# Editing a minibinder against an Azotobacter DUF2833 protein

A lone tryptophan marks the binding site on our target, a DUF2833 domain-containing protein from Azotobacter. The binder is a helical miniprotein of 93 residues.

Target sequence: MCSLEPVTARVIKRMAETARDADRLEFEAIQGWSVLDELRRAVELSYHCRAFYLQGELAGIFGCIHHEENTGWPWLISGEAVNRGRKAFLIACREQVSIMRRNHSVLLNFTDARYSRALAWMRWMGFEMHAAVPYGVNGEPFHPFTMRGQ

Starting binder: MSAGAKALIDLYAKVYDLDPDEKKKETKKFDKAFKELEKKVKEIYKKNGNEVTYDEVVKVARKLAKKYLKGSPFSHAVLVLFASPKFWKKILQ

Co-folded model of the target and the binder:
């Protein structure tokens, strides 16, 4: 059983506590903030944001931020619980990407090149993956990923 | 413009489906913002005794993106470039 729920302050704290190590490294590479502070900012800025539960257990949070030029900035953080239902999680994410495509002419964000599993997830969801560029406070290699809207 | 900046602008032009004339026009706006940003980062560097922080660079980059690149597909690209210390270290020698 899976569900999508609103994201509250309590959910943000729980996600930060249970995030996978690769998600922590990715979020902390952006501005050098803790994963908790970066996630708070991402949720605050998002026009669309949902928590994903697998059998009552928090497995991830995803959202989208508006940018200029009708651009959506999709983002995702996952926890260990996602391993119990990866396919259900990714299907839910792809459905949300479908919604985001209706709201924007371009979806664009960057994913940590060290996080090979996230790269595979982005490709499976239909994103175009581009050559890595330096990104974030320490200039770590990140792959831009894009999708055209509908 | 550096090779890194050119690669990112080419990506954004492709993603936003800019034709050659649009790309040329928006690239001129980007170059203007980029040159002024280089100048201001160097000024901060000298004023602070040969130091500049990430936050100082990003703050200036946001202002210049608003000034020169409002409504431009390249507005975000300038922020991405200047969020990387590896990029602007080359500006400072």
């Amino acid at each position: 059983m899976c569900s999508l729920e609103p994201v509250t302050a309590r959910v943000i704290k729980r996600m930060a506590e249970t995030a996978r190590d690769a998600d922590r490294l990715e979020f902390e590479a952006i501005q050098g903030w803790s994963v908790l502070d970066e996630l708070r900012r991402a949720v605050e800025l998002s026009y669309h944001c949902r928590a994903f539960y697998l059998q009552g257990e928090l497995a991830g949070i995803f959202g989208c931020i508006h940018h200029e030029e009708n651009t959506g900035w999709p983002w995702l953080i996952s926890g260990e619980a996602v391993n119990r239902g990866r396919k259900a999680f990714l299907i839910a994410c792809r459905e949300q990407v479908s919604i985001m495509r209706r709201n924007h002419s371009v979806l664009l964000n960057f994913t940590d090149a060290r996080y090979s599993r996230a790269l595979a997830w982005m490709r499976w969801m239909g994103f175009e993956m581009h050559a890595a560029v330096p990104y974030g406070v320490n200039g770590e290699p990140f792959h831009p990923f894009t999708m055209r809207g509908q | 413009m550096s090779a890194g900046a050119k690669a990112l602008i080419d990506l954004y032009a492709k993603v936003y489906d800019l034709d050659p004339d649009e790309k040329k026009k928006e690239t001129k706006k980007f170059d203007k913002a980029f040159k002024e940003l280089e100048k201001k980062v160097k000024e901060i560097y000298k004023k602070n005794g040969n130091e500049v922080t990430y936050d100082e660079v990003v703050k200036v980059a946001r202002k210049l993106a608003k000034k020169y690149l409002k409504g431009s597909p390249f507005s975000h690209a300038v922020l991405v470039l200047f969020a990387s210390p590896k990029f602007w270290k080359k500006i400072l020698q």

All structures and effects on binding here are computed estimates, not measurements. Each design is compared with the parent sequence, the best so far, and edits are always to the binder.

## Leucine 8 to tyrosine, aspartate 19 to threonine, proline 85 to arginine

Leu8, in helix 1, and the loop residue Asp19 make no steady contact, while Pro85, in helix 5, rests on target Val137. Does predicted binding rise after these edits?

Yes, it rises, and this becomes the parent sequence. Tyr8 lies against target Phe110 and Val133 and hydrogen-bonds to the Pro134 backbone. Arg85 adds a backbone hydrogen bond with target Val137, plausibly because it has the amide hydrogen that proline lacks. Thr19 stays unengaged. No edit can take sole credit.

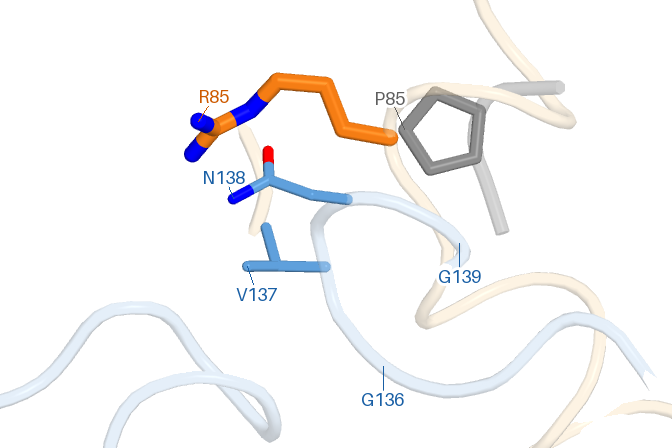
Proline 85 to arginine beside target Gly136 to Gly139, with the old side chain gray, the new one orange and the target blue. Dashes in these pictures mark polar contacts in a single prediction; the text goes by what most predictions agree on, which may be fewer bonds.

## Tyrosine 12 to isoleucine, tyrosine 16 to phenylalanine, arginine 62 to alanine

In helix 1, Tyr12 leans on target Leu108, and Tyr16 touches target Val106 and hydrogen-bonds to Thr71. Arg62, in helix 3, sits near the like-charged target Arg41. Does the edited binder bind more or less avidly?

Far less avidly, the prediction suggests. Ile12 only grazes target Leu108, and Phe16 lacks the hydrogen-bonding hydroxyl. These losses probably outweigh any relief from charge repulsion.

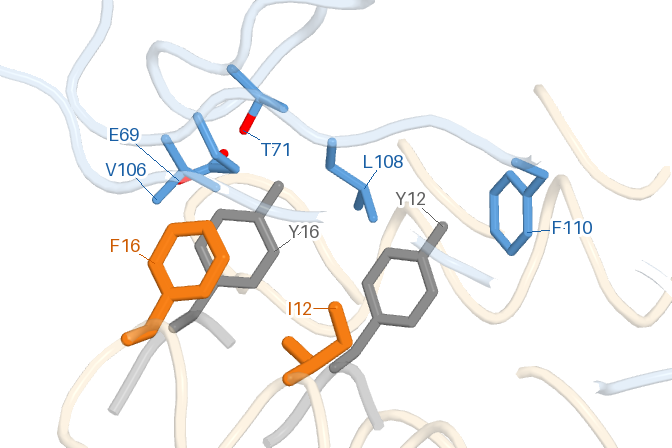
Tyrosine 12 to isoleucine and tyrosine 16 to phenylalanine, near target Thr71, Val106 and Leu108.

## Tyrosine 54 to histidine, histidine 76 to phenylalanine

Tyr54, in helix 3, touches and hydrogen-bonds to target Gln31. His76, in helix 4, meets target His67 and Trp73. Is binding lost?

No, it is predicted to be preserved, and the parent sequence stays. His54 touches target Val137 instead, while Phe76 keeps only target His67. The edits may be individually mild or may cancel.

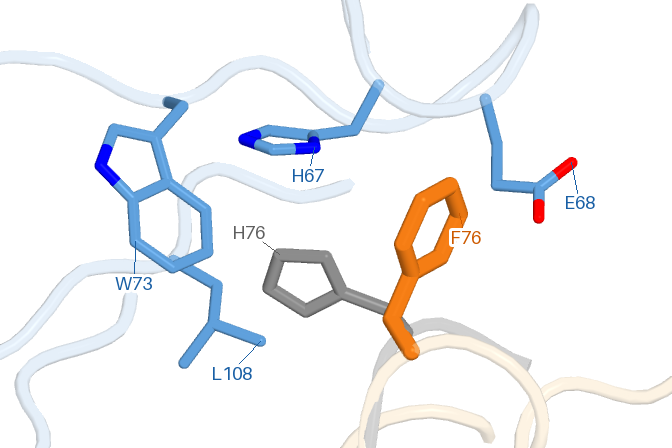
Histidine 76 to phenylalanine, near target His67 and Trp73.

## Tyrosine 8 to arginine, tyrosine 12 to phenylalanine, histidine 76 to phenylalanine

Tyr8 covers target Phe110 and Val133, Tyr12 meets target Leu108, and His76 touches target His67 and Trp73. Should this be considered a gain-of-binding variant?

No, it loses much of its predicted binding and cannot be placed reliably. A charged arginine on a hydrophobic patch is a likely culprit, though the other edits may contribute.

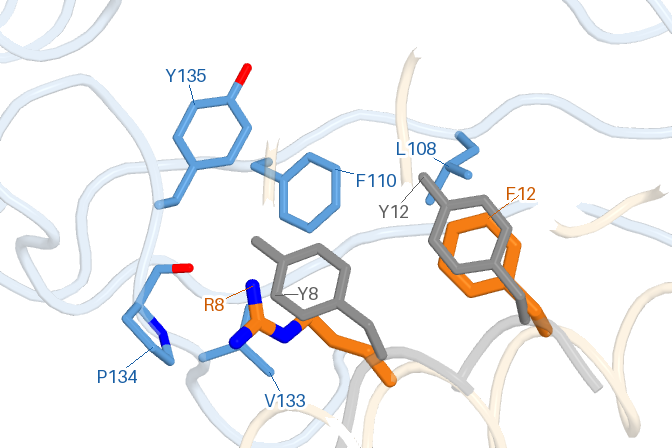
Tyrosine 8 to arginine and tyrosine 12 to phenylalanine, overlaid on the earlier pose near target Leu108, Phe110 and Val133.

## Leucine 11 to phenylalanine, lysine 14 to tyrosine

In helix 1, Leu11 nestles among target Phe110, His130 and Pro144. Lys14 forms a salt bridge with target Glu128 and touches His130. Is this pair affinity-enhancing, affinity-reducing or affinity-neutral?

Strongly affinity-reducing, as modelled. Phe11 trades target Phe110 for Leu108, and Tyr14 offers target Glu128 only a neutral hydrogen bond. Both fit and charge pairing may suffer.

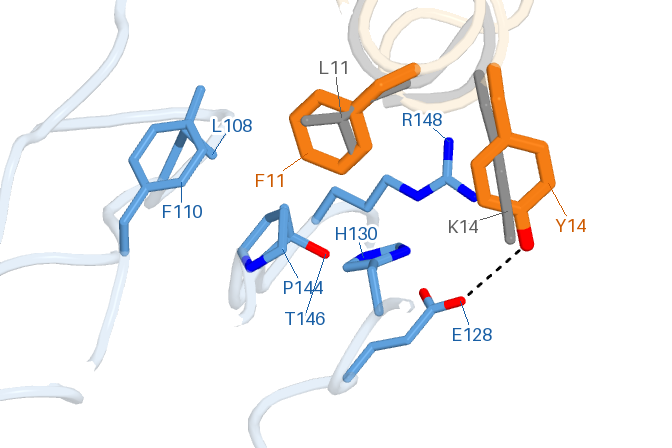
Leucine 11 to phenylalanine and lysine 14 to tyrosine, near target Phe110, Glu128 and His130.

## Tyrosine 8 to aspartate, lysine 14 to phenylalanine, serine 84 to leucine

Tyr8 covers target Phe110 and Val133, Lys14 pairs with target Glu128, and the loop residue Ser84 hydrogen-bonds to the target's Gly136 backbone. Determine whether predicted binding rises.

No, it falls steeply, and no dependable pose emerges. Putting charge on the hydrophobic patch while removing the salt bridge could explain this.

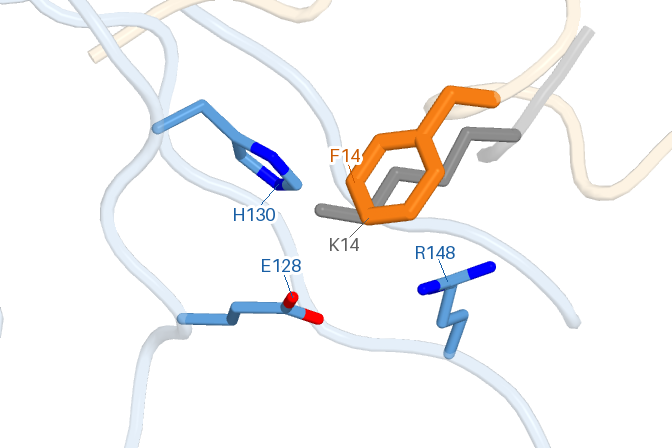
Lysine 14 to phenylalanine, overlaid on the earlier pose near target Glu128, His130 and Arg148.

## Histidine 76 to tyrosine, alanine 83 to glutamine

His76 touches target His67 and Trp73, while Ala83, also in helix 4, brushes target Gly136 and Val137. Is binding now more or less avid?

Apparently neither; predicted binding looks unchanged, so the parent sequence stays. Tyr76 keeps only target His67, and Gln83 skims target Ile30 and Tyr135 to Val137. The tryptophan contact seems dispensable here.

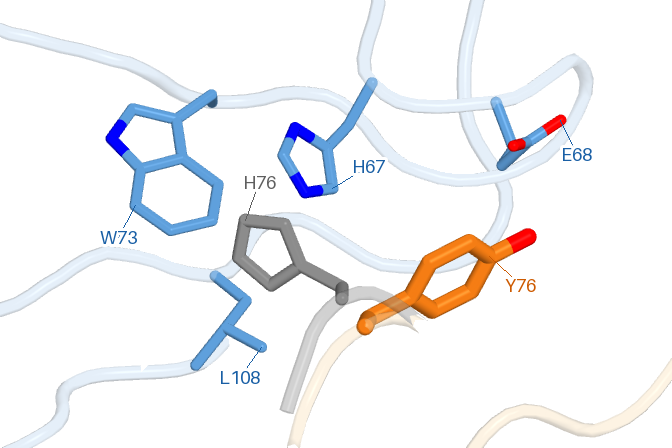
Histidine 76 to tyrosine, near target His67 and Trp73.

## Leucine 11 to glutamine, tyrosine 54 to lysine, serine 72 to valine

Leu11 sits among target Phe110, His130 and Pro144, Tyr54 bonds to target Gln31, and the loop residue Ser72 grazes target Glu69. Is binding lost?

Yes, predicted binding declines sharply, and the pose becomes uncertain. A polar amide in leucine's largely nonpolar niche is a plausible cause, but it is not tested alone.

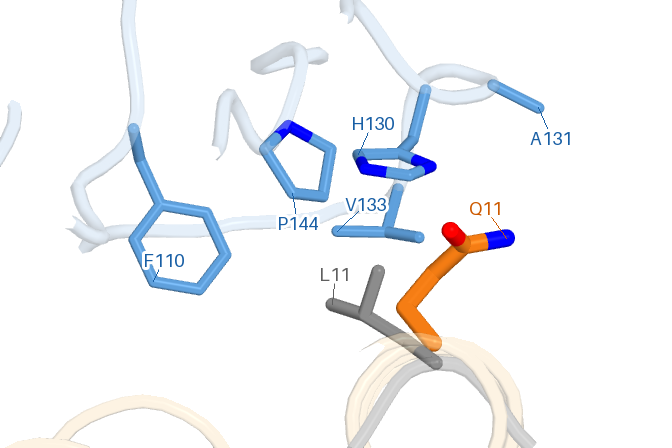
Leucine 11 to glutamine, near target Phe110, His130 and Pro144.

## Leucine 11 to phenylalanine

Leu11 contacts target Phe110, His130 and Pro144. Does phenylalanine alone make a gain-of-binding variant?

No, it is predicted to lose binding. The ring reaches target Leu108 and Thr146 but gives up Phe110, suggesting that shape matters more than bulk. The loss is smaller than when Tyr14 accompanies it, which points to a separate cost for that edit.

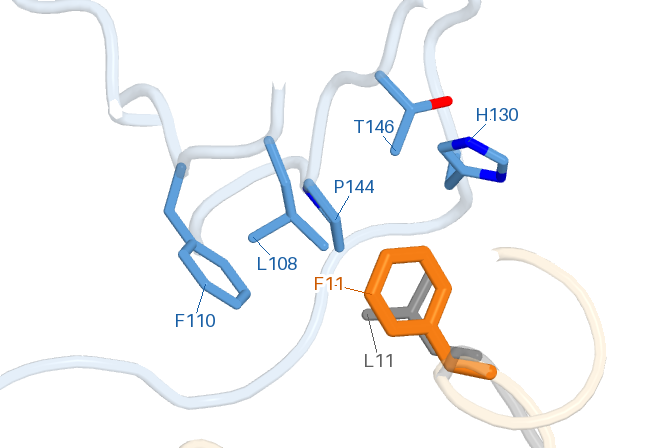
Leucine 11 to phenylalanine, near target Leu108, Phe110, His130, Pro144 and Thr146.

## Tyrosine 54 to histidine

Tyr54 rests against target Gln31 and hydrogen-bonds to it. Would you call this edit affinity-enhancing, affinity-reducing or affinity-neutral?

Affinity-enhancing, by prediction, and His54 joins the parent sequence. It makes no steady contact, so the interface does not explain the gain. Phe76 may have masked the benefit in the earlier pairing.

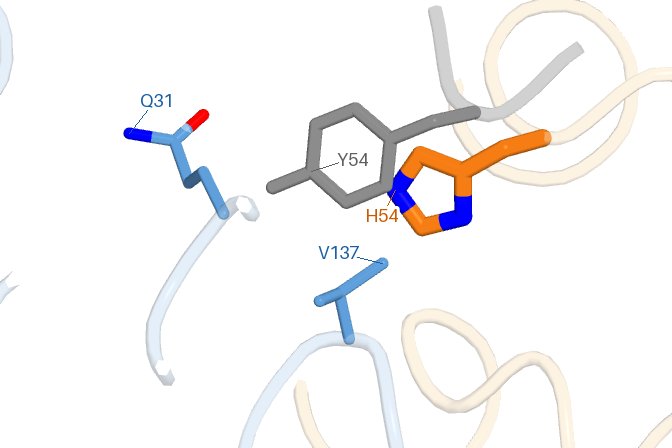
Tyrosine 54 to histidine, near target Gln31 and Val137.

## Lysine 14 to leucine, aspartate 17 to histidine, proline 73 to leucine

Lys14 pairs with target Glu128. In the binder's loops, Asp17 brushes target Arg148 and Pro73 brushes target Glu69. Does predicted binding rise?

No, it falls. Leu14 cannot form the salt bridge, and His17 remains marginal. Leu73 reaches target Leu108, but the binder's Tyr12 loses that contact. Either disruption could be responsible.

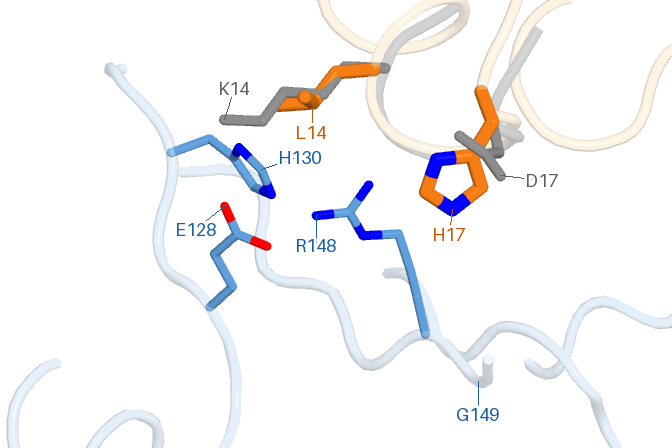
Lysine 14 to leucine and aspartate 17 to histidine, near target Glu128, His130 and Arg148.

## Lysine 14 to glutamine, valine 15 to glutamate, serine 72 to asparagine

Lys14 pairs with target Glu128, its neighbor Val15 touches target Val106 and Thr146, and Ser72 grazes target Glu69. Does this design bind more or less avidly?

Much less avidly, according to the model. The salt bridge disappears, and Glu15, although it hydrogen-bonds to target Thr146, brings negative charge close to Glu128. The binder shifts, taking Leu11 off target Phe110 and Tyr12 off target Leu108. Replacing attraction with repulsion probably contributes.

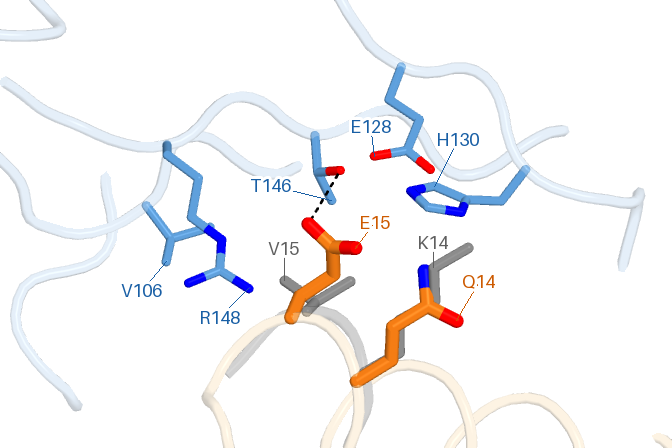
Lysine 14 to glutamine and valine 15 to glutamate, near target Glu128, Thr146 and Arg148.

## Tyrosine 12 to glutamine

Tyr12 lies against target Leu108. Is binding lost with this edit?

Yes, computed binding drops sharply, leaving no trustworthy pose. This single edit shows how much depends on Tyr12, probably because its broad ring covers the leucine as a flexible, polar chain cannot.

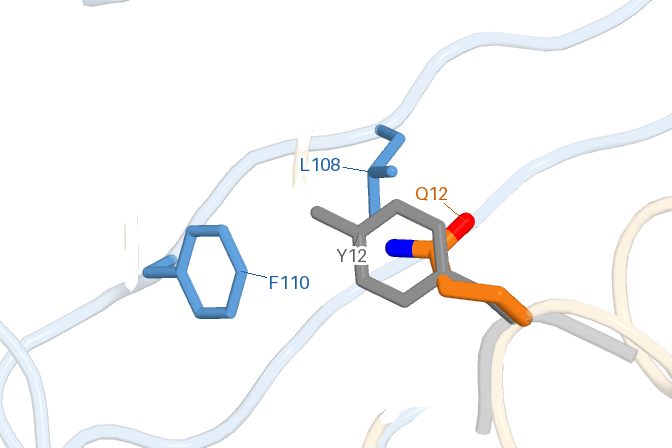
Tyrosine 12 to glutamine, near target Leu108 and Phe110.

## Alanine 83 to arginine, serine 84 to isoleucine

In the current parent sequence, both residues only skim the target loop around Gly136 and Val137. Should this count as a gain-of-binding variant?

Yes, it gains predicted binding, and both edits carry forward. Arg83 reaches target Gln31, while Ile84 settles against target Pro134 and Tyr135. Larger side chains seem to turn glancing contacts into real packing, though their shares cannot be separated.

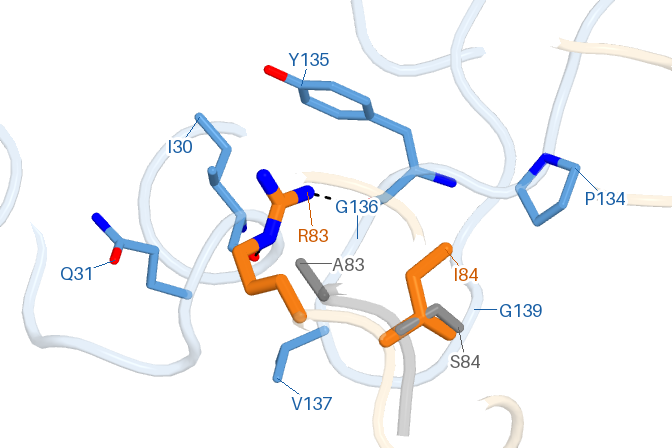
Alanine 83 to arginine and serine 84 to isoleucine, near target Gln31, Pro134 and Tyr135.

## Leucine 11 to glycine, arginine 83 to glutamate

Leu11 sits among target Phe110, His130 and Pro144, and Arg83 leans on target Gln31. Categorise the pair as affinity-enhancing, affinity-reducing or affinity-neutral.

Severely affinity-reducing in the prediction, with no convincing placement. Glycine removes the side chain and tends to loosen helices, which could suffice, but the charge reversal may also matter.

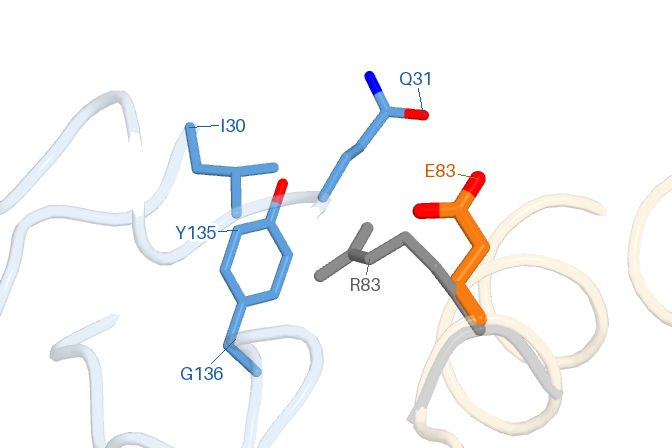
Arginine 83 to glutamate, overlaid on the earlier pose near target Ile30, Gln31 and Tyr135.

## Histidine 54 to asparagine

His54 now just brushes target Val137. Determine whether predicted binding rises.

No, it stays flat, and histidine is kept. Asn54 makes the same faint contact, as suits a position at the interface's edge.

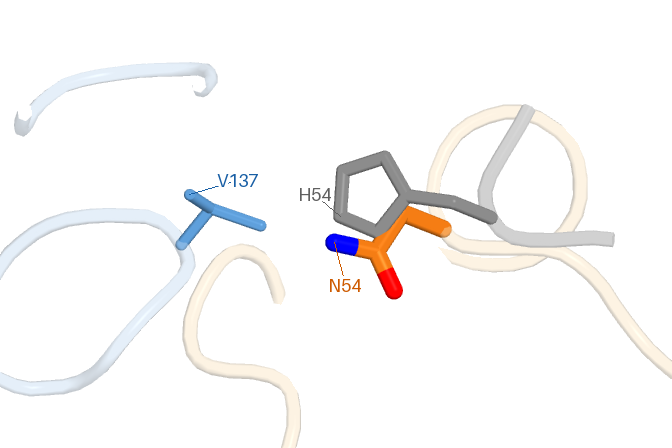
Histidine 54 to asparagine, near target Val137.

## Tyrosine 12 to asparagine

Tyr12 still rests on target Leu108. After this edit, is binding more or less avid?

Far less avid, the model indicates. Asn12 hardly reaches the leucine. As with isoleucine and glutamine, a smaller side chain seems unable to replace the ring.

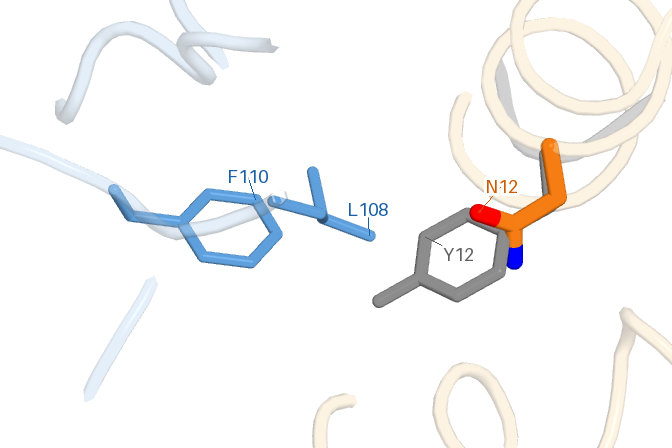
Tyrosine 12 to asparagine, near target Leu108 and Phe110.

## What this target wants

The best design carries Tyr8, Thr19, His54, Arg83, Ile84 and Arg85. It is predicted to bind far better than the starting binder, with a confidently modelled interface.

Final binder: MSAGAKAYIDLYAKVYDLTPDEKKKETKKFDKAFKELEKKVKEIYKKNGNEVTHDEVVKVARKLAKKYLKGSPFSHAVLVLFRIRKFWKKILQ

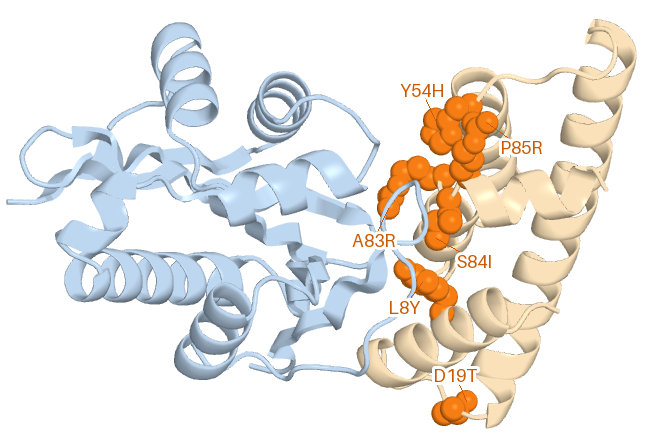
The final complex, with the target pale blue, the binder pale orange and side chains that differ from the start as orange spheres.

The predictions favor a hydrophobic face on binder helix 1: tyrosine at 8 over target Phe110 and Val133, leucine at 11 among target Phe110, His130 and Pro144, and tyrosine at 12 on target Leu108. Single edits give the firmest support to positions 11 and 12. Beside them, the favored design pairs Lys14 with target Glu128 and Asp17 with target Arg148, while Val15 touches target Thr146 and Tyr16 hydrogen-bonds to target Thr71.

At the second patch, the predictions favor a long side chain at 83 reaching target Gln31, a hydrophobic one at 84 against target Pro134 and Tyr135, and a backbone at 85 free to hydrogen-bond with target Val137. Position 54 accepts histidine or asparagine, and 76 seems to tolerate other rings.

The predictions argue against shrinking Tyr12 or enlarging Leu11 to phenylalanine. On the evidence of combined edits, they also disfavor charge at 8, glutamine or glycine at 11, losing Lys14, and an acid at 15 beside target Glu128.